The target is a DUF2969 domain-containing protein from Paucilactobacillus: MSKKDKNIEVEIAEAVKDGKQVQQVLIGKNIVGEVKNSDGKFTAILTDGEEFNVHSFDEGIEVLLQQYHLHQG

Our starting point is a 91-residue minibinder: HLFDENDSYYKIRIRIKGKSPDSIAETQKKLLERIMKFLGLSTSEEEAVLEYIDEEGFTARVNGIEVFFDKNYDEEKEEYEFYSYFERIEQ

Predicted structure:
């Protein structure tokens, strides 16, 4: 196993939950969390329920990836 | 930071799926900007690469990094799939 062959795969899946747009985030096959847009109010939600107020889907995804990275390491 | 700076990432793959192509395209563009900055591309290099973000099967090498963009529509699931990767080319 080569240490220089580290690969990371990010998957983002758009869905609708309770009439709200959601973008779910996975790393590999592991669910990291989701970003929900409630009438222009964006919330990033980790799988353990921790929430962060953000301003957009991309900001929320960035927060989720940063939180996942910190918890892994 | 978006990824751990202490890890040497060889390849970063990003796959975004959804029924709303405008929404996932905006998410893709913003996320790719962050990834390219993380990989050390200049603003002018980022802008040049992003000009081709909507291409199918686009590939290029910029500053030792291979960039790939593809866009597909999955007729069975009735959703778009936007795919990209960034791969460091060893020298």
């Amino acid at each position: 196993m080569s240490k220089k062959d580290k690969n990371i795969e990010v998957e983002i899946a758009e869905a609708v939950k309770d009439g709200k747009q959601v973008q779910q985030v996975l790393i590999g096959k592991n669910i990291v969390g989701e970003v929900k847009n409630s009438d222009g109010k964006f919330t990033a939600i980790l799988t353990d329920g921790e929430e962060f107020n953000v301003h957009s889907f991309d900001e929320g995804i960035e927060v989720l990836l940063q939180q996942y990275h910190l918890h892994q390491g | 930071h978006l990824f751990d700076e202490n890890d040497s990432y060889y390849k970063i793959r990003i796959r975004i799926k959804g029924k709303s192509p405008d929404s996932i395209a905006e998410t893709q563009k913003k996320l790719l900007e962050r990834i390219m900055k993380f990989l050390g591309l200049s603003t002018s290099e980022e802008e040049a690469v992003l000009e081709y973000i909507d291409e199918e099967g686009f590939t290029a090498r910029v500053n030792g990094i291979e960039v790939f963009f593809d866009k597909n529509y999955d007729e069975e699931k009735e959703e778009y799939e936007f795919y990209s990767y960034f791969e460091r080319i060893e020298q």

The site has two parts. A target strand, running from K6 to E14, alternates hydrophobic I8, V10 and I12 with polar N7, E9 and E11. Beside it lies a helical surface carrying D58, I61, E62, L65 and H69. The binder pairs its first strand with the target strand, backbone to backbone, while its first helix and N-terminal loop reach the helical surface.

Every structure and effect we discuss is computed, and none has been confirmed by experiment. Each variant is built on, and compared with, the best design so far, which we call the template. Changes always refer to the binder.

If L2F+R15G+I24L is made, binding to the target is likely to be far poorer. In the template, binder L2 rests on target E62 and L65, I24 lies against target E14, and R15 forms a salt bridge with target E9. Glycine removes that charge and generally destabilizes strands, but the variant has no reliable pose, so we cannot tell which contact gives way.

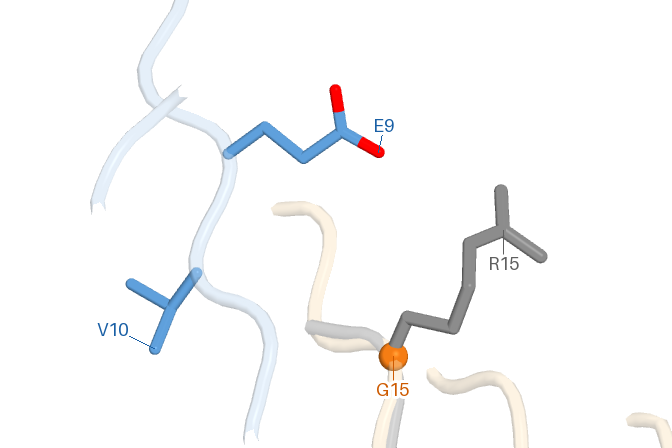
R15G near target E9 and V10, with the variant laid onto the earlier pose, the old side chain in gray, the new in orange and target residues in blue. Each close-up shows one of several predicted models, with close polar atoms joined by dashes; the discussion ignores those that don't recur across predictions.

The D7N+K17M+R34E variant is predicted to engage the target far less strongly than the template does. Each change removes a salt bridge partner: binder D7 pairs with target K6, K17 with target E11, and R34 with target E62. No convincing pose emerges. Lost charge complementarity is a plausible cause, especially with an acid now placed where R34 met an acid.

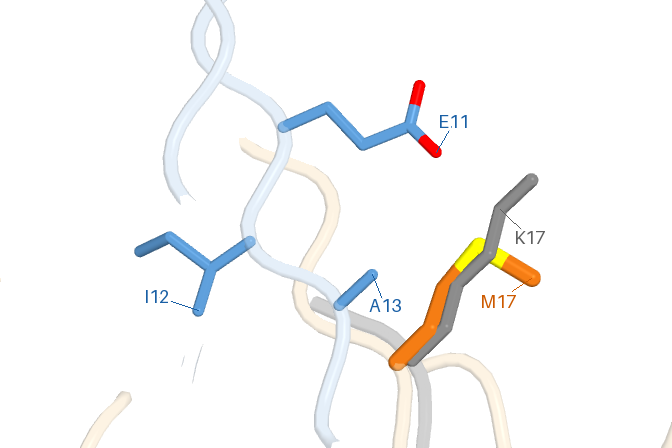
K17M near target E11, I12 and A13, with the variant laid onto the earlier pose.

When S8E+I12V is applied, contact with the target should persist about unchanged. Binder S8, in the loop before the strand, only grazes target K3 and K6, and glutamate finds no lasting partner. Valine at binder position 12 just reaches target I8, where isoleucine packs properly, and the bridge from binder D7 to target K6 disappears. This end seems to have some slack.

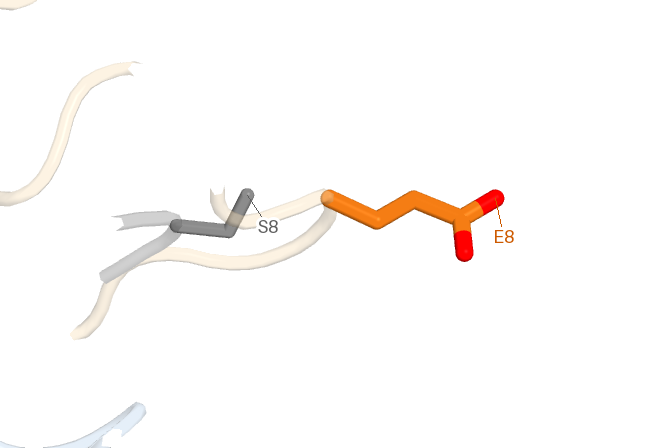
S8E, with the old binder laid onto the new pose and no target residue close enough to draw.

If Y10Q+I16V+K17R is made, binding is likely to be better. Binder Q10 keeps the backbone pairing with target K6 but gives up tyrosine's contact with target D5, and V16 still packs on target I12. Arginine at 17 preserves the bridge to target E11 and also lies against target A13. Nearby, binder R15 gains contact with target E11 and T27 with target I12 and E14, while binder S20 and S23 each lose a hydrogen bond. Arginine's broad charged group may suit this acidic strand, though the credit is shared. All three changes enter the template.

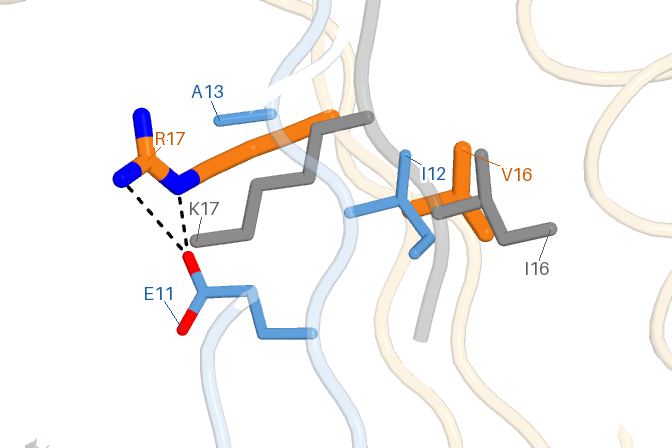
K17R and I16V with target E11, I12 and A13.

The D4T+T27S variant is expected to engage the target much less strongly than the template does. Binder D4 hydrogen-bonds to target H69, which threonine scarcely reaches. In the binder helix, T27 packs on target I12 and bonds to target E14 and Q23, whereas serine keeps only the bond to E14. Threonine's methyl group may help seat the helix.

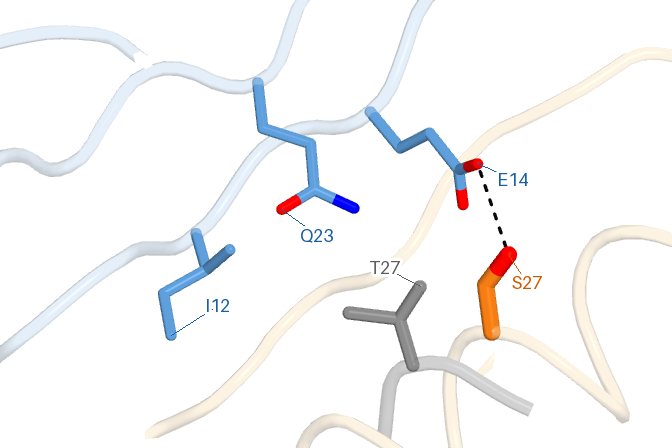
T27S with target I12, E14 and Q23.

When R13W+V16W is applied, contact with the target should weaken sharply. Both strand tryptophans keep the old contacts, binder W13 with target E9 and the strand backbone, and W16 with target I12. Elsewhere some contacts appear and others vanish, including binder T27 on target I12. Perhaps W16 crowds the helix, but the contacts do not clearly explain so large a loss.

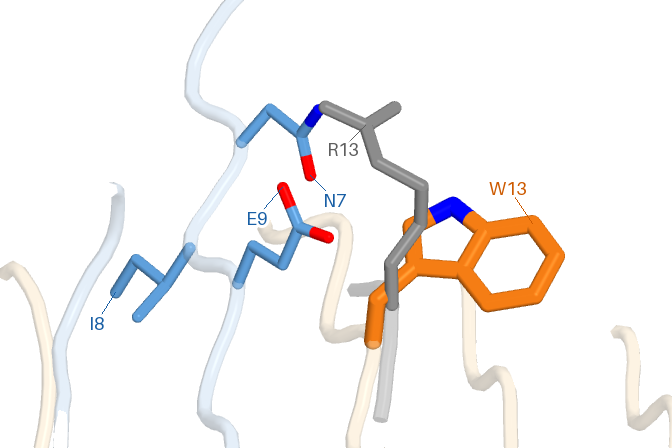
R13W with target N7, I8 and E9.

If I12L+I14Y is made, binding is likely to be much poorer. Binder L12 packs on target I8 as before, and Y14 packs on target V10, which isoleucine only brushes. In the binder helix, L31 gains target D58 and I61 while T27 loses target I12. That rearrangement suggests the ring is awkward to accommodate, even though it adds contact.

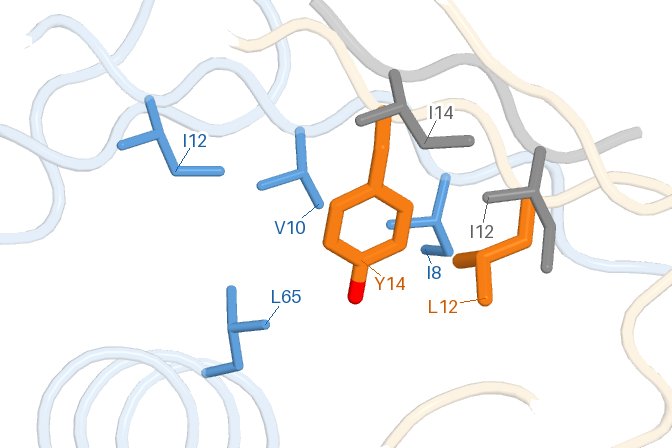
I14Y and I12L with target I8, V10, I12 and L65.

The K11T+R17M+R34N variant is predicted to engage the target far less strongly than the template does. Binder T11 adds a side-chain hydrogen bond to target N7. M17 keeps the backbone pairing and touches target E11 and A13, but cannot form a salt bridge, and N34 loses target E62 altogether. The missing positive charges probably outweigh the new bond.

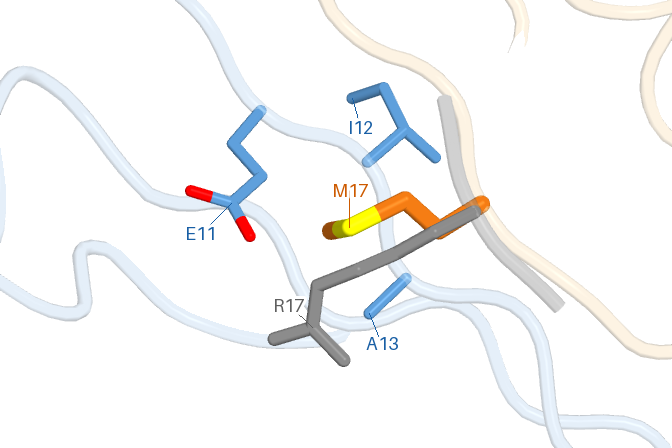
R17M with target E11, I12 and A13.

When D4S+V62I is applied, contact with the target should stay much the same. Binder S4 still touches target H69 but lacks aspartate's hydrogen bond, and binder position 62, on the second strand, makes no lasting contact either way. The bond to H69 looks dispensable, which turns suspicion toward T27S in the earlier pair.

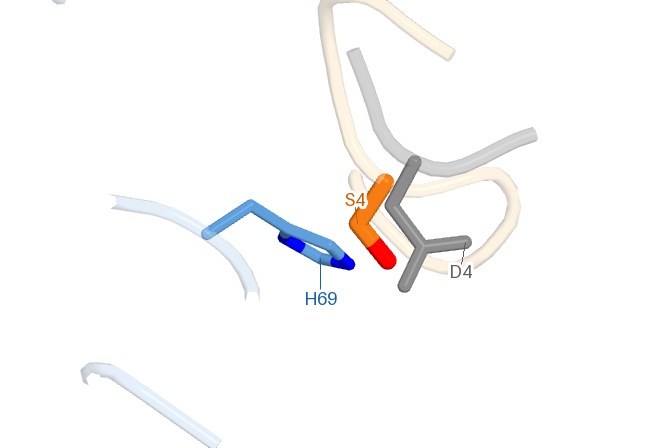
D4S with target H69.

If Q10M+R17K+K30E is made, binding is likely to be far poorer. In the template, binder Q10 pairs with the backbone of target K6, R17 bridges to target E11, and K30 lies against target D58. Glutamate at 30 could repel that aspartate, but with no dependable pose this remains an inference.

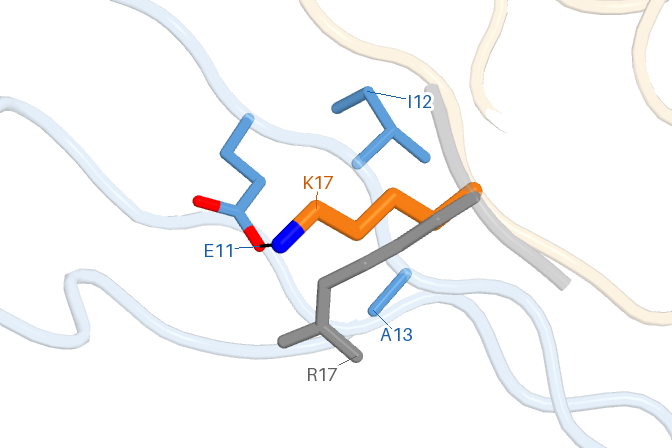
R17K with target E11, I12 and A13.

The K11N+L31Y variant is expected to engage the target much less strongly than the template does. Binder N11 bonds to target N7 through its side chain but loses the backbone pairing with target K6. In the helix, Y31 adds target I61 to leucine's contact with target I12, while binder T27 loses its bond to target Q23. Asparagine is a poor strand former and tyrosine is bulky, so either could disturb the fit.

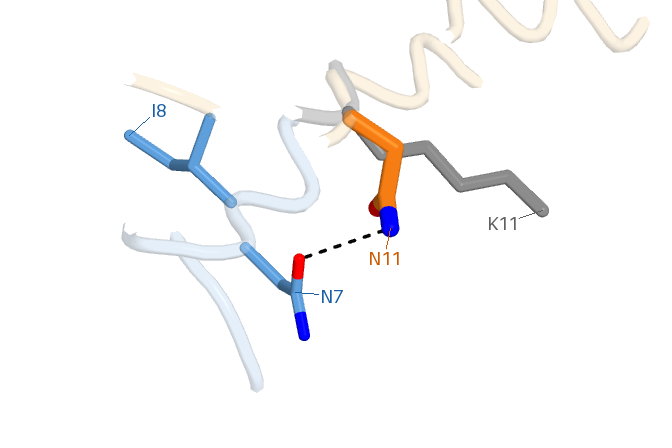
K11N with target N7 and I8.

When S8V+R17K is applied, contact with the target should weaken greatly. Binder S8 skims target K3 through K6, and valine skims only K6. Lysine at 17 retains the bridge to target E11 and the backbone pairing, but loses target A13. These differences are small for such a drop, and leave its cause uncertain.

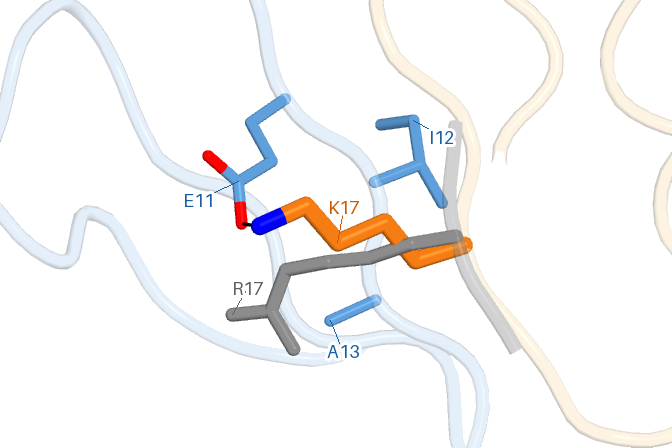
R17K with target E11, I12 and A13.

If K11S+R17Q+I24V is made, binding is likely to be much poorer. Binder S11, like asparagine, bonds to target N7 and loses the pairing with target K6. Q17 still touches target A13 but has no charge for target E11, and V24 trades packing on target E14 for a backbone hydrogen bond. The strand appears to lose support at both ends.

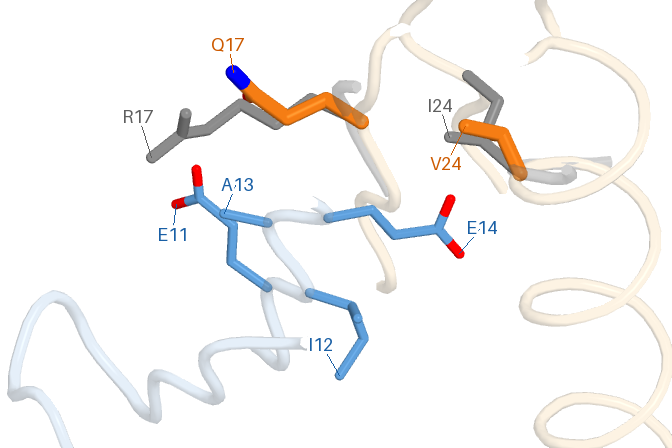
R17Q and I24V with target E11, I12, A13 and E14.

The Q10Y+R15G+R17K variant is predicted to engage the target less strongly than the template does. Binder Y10 packs on target K6 instead of pairing with its backbone. G15 keeps its backbone bonds but loses the side-chain contacts with target E9 and E11, while K17 retains arginine's contacts. The pose shifts, and the binder's N-terminal loop loses contacts with target I8, L65 and H69. Backbone pairing evidently survives glycine, though it may not suffice to hold the binder in position.

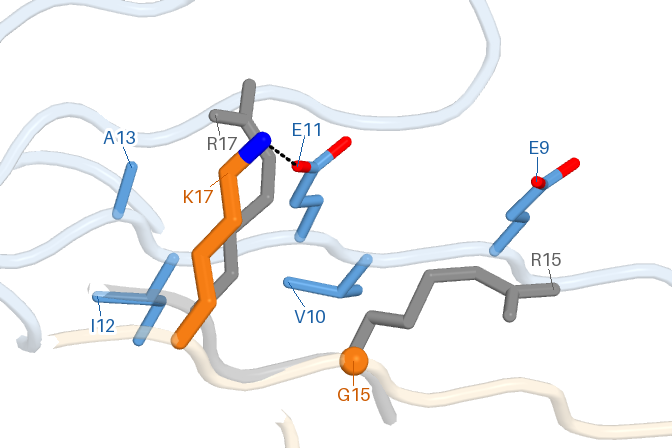
R17K and R15G with the target strand from E9 to A13.

When K11M+I14L is applied, contact with the target should strengthen. Binder M11 keeps lysine's backbone bonds and adds packing on target N7. L14 packs on target V10, which isoleucine hardly reaches, and binder F3 settles on V10 too. Binder D4 loses its bond to target H69. Leucine seems to fill this hydrophobic space without the bulk of a ring. Both changes join the template.

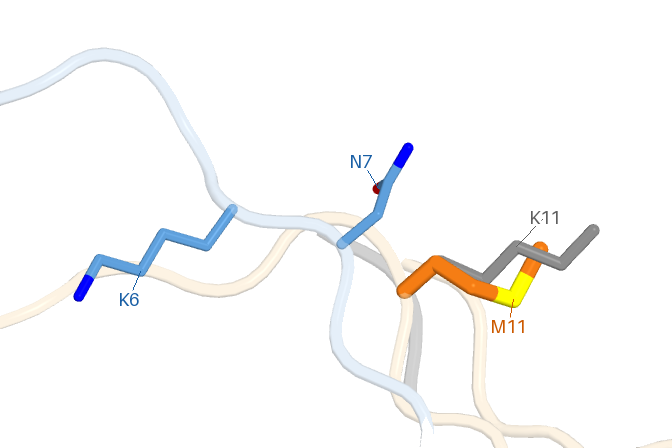
K11M with target K6 and N7.

If M11K+R13E+S20N is made, binding is likely to be comparable. Binder K11 touches target N7, though the pairing with target K6 is lost. E13 keeps its backbone bonds despite sitting near the like charge of target E9, and binder position 20 has no steady partner before or after. Tolerance of lysine at 11 hints that L14 supplies much of the preceding gain.

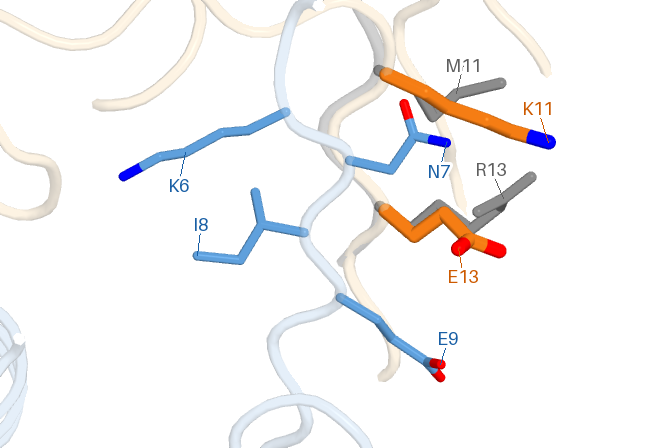
R13E and M11K with target K6, N7, I8 and E9.

The F3Q+L14W variant is expected to engage the target far less strongly than the template does. Binder F3 covers target I8 and V10, and L14 also packs on V10. One becomes polar and the other much larger, and no trustworthy pose remains. Either change could spoil this hydrophobic cluster.

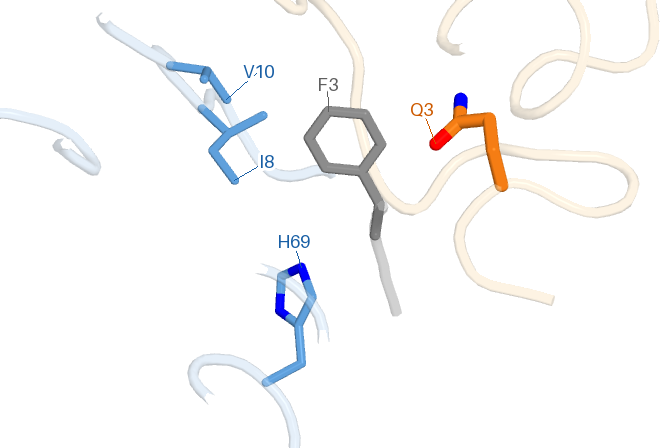
F3Q near target I8, V10 and H69, with the variant laid onto the earlier pose.

When E5P+R13E is applied, contact with the target should persist about unchanged. Binder loop position 5 stays clear of the target, and E13 again keeps its backbone bonds to target I8 and V10 while lying beside target E9. Position 13 appears to depend more on its backbone than on its charge.

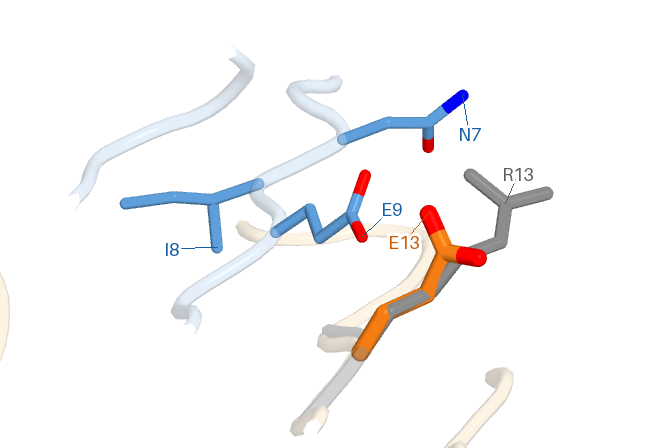
R13E with target N7, I8 and E9.

If S8A+L14F is made, binding is likely to be far poorer. In this template, binder S8 hydrogen-bonds to target D5, which alanine cannot do. F14 still packs on target V10, but binder L2 loses its bond to target H69 and M11 its packing on target N7. As with tyrosine and tryptophan, a ring at 14 may be too large, although the lost hydroxyl could also matter.

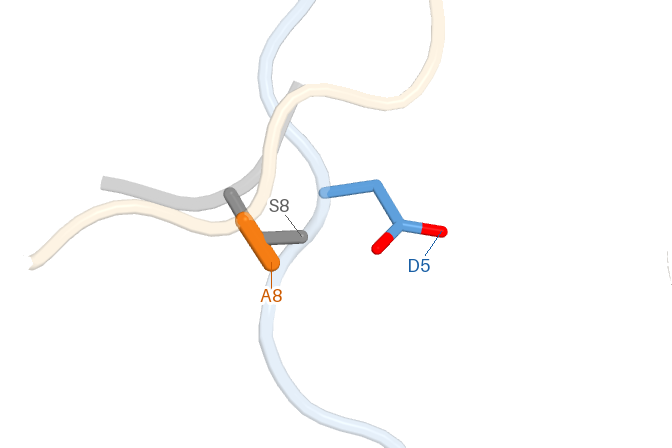
S8A with target D5.

The best design overall carries Y10Q+K11M+I14L+I16V+K17R. It has a confidently modelled interface and is predicted to bind far better than the start: HLFDENDSYQMIRLRVRGKSPDSIAETQKKLLERIMKFLGLSTSEEEAVLEYIDEEGFTARVNGIEVFFDKNYDEEKEEYEFYSYFERIEQ

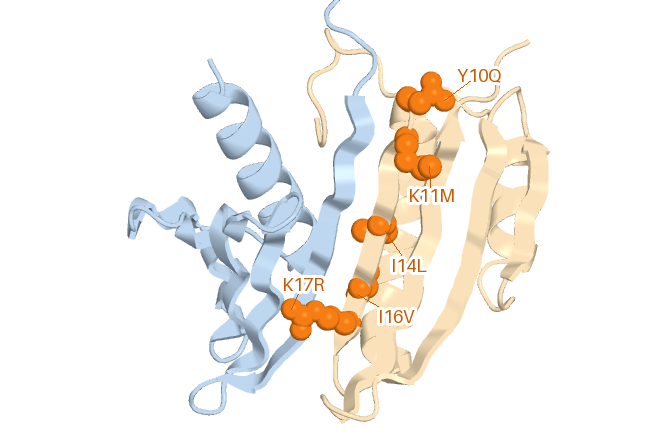
The final complex, with the target in pale blue, the binder in pale orange and side chains that differ from the start as orange spheres.

So what does this target want? The predictions favor a binder strand paired along target K6 to E14, with medium-sized aliphatic side chains facing its hydrophobic residues: isoleucine or valine at binder 12 for target I8, leucine at 14 for target V10, and valine at 16 for target I12. Binder F3 and L31 complete that surface, and T27 links the helix to target E14 and Q23. Around it, they favor positive charge, with binder R15 and R17 meeting target E9 and E11, K30 near target D58, and R34 at target E62. Position 11 does best with a long side chain, methionine or lysine, while 13 tolerates either charge, and 4, 5 and 20 look permissive.

Because the changes come in groups, the warnings are inferences too. The predictions argue against aromatic rings at binder 14, 16 or 31, short polar residues at 11, glycine at 15, serine at 27, and neutral or acidic replacements for the basic residues at 17, 30 and 34.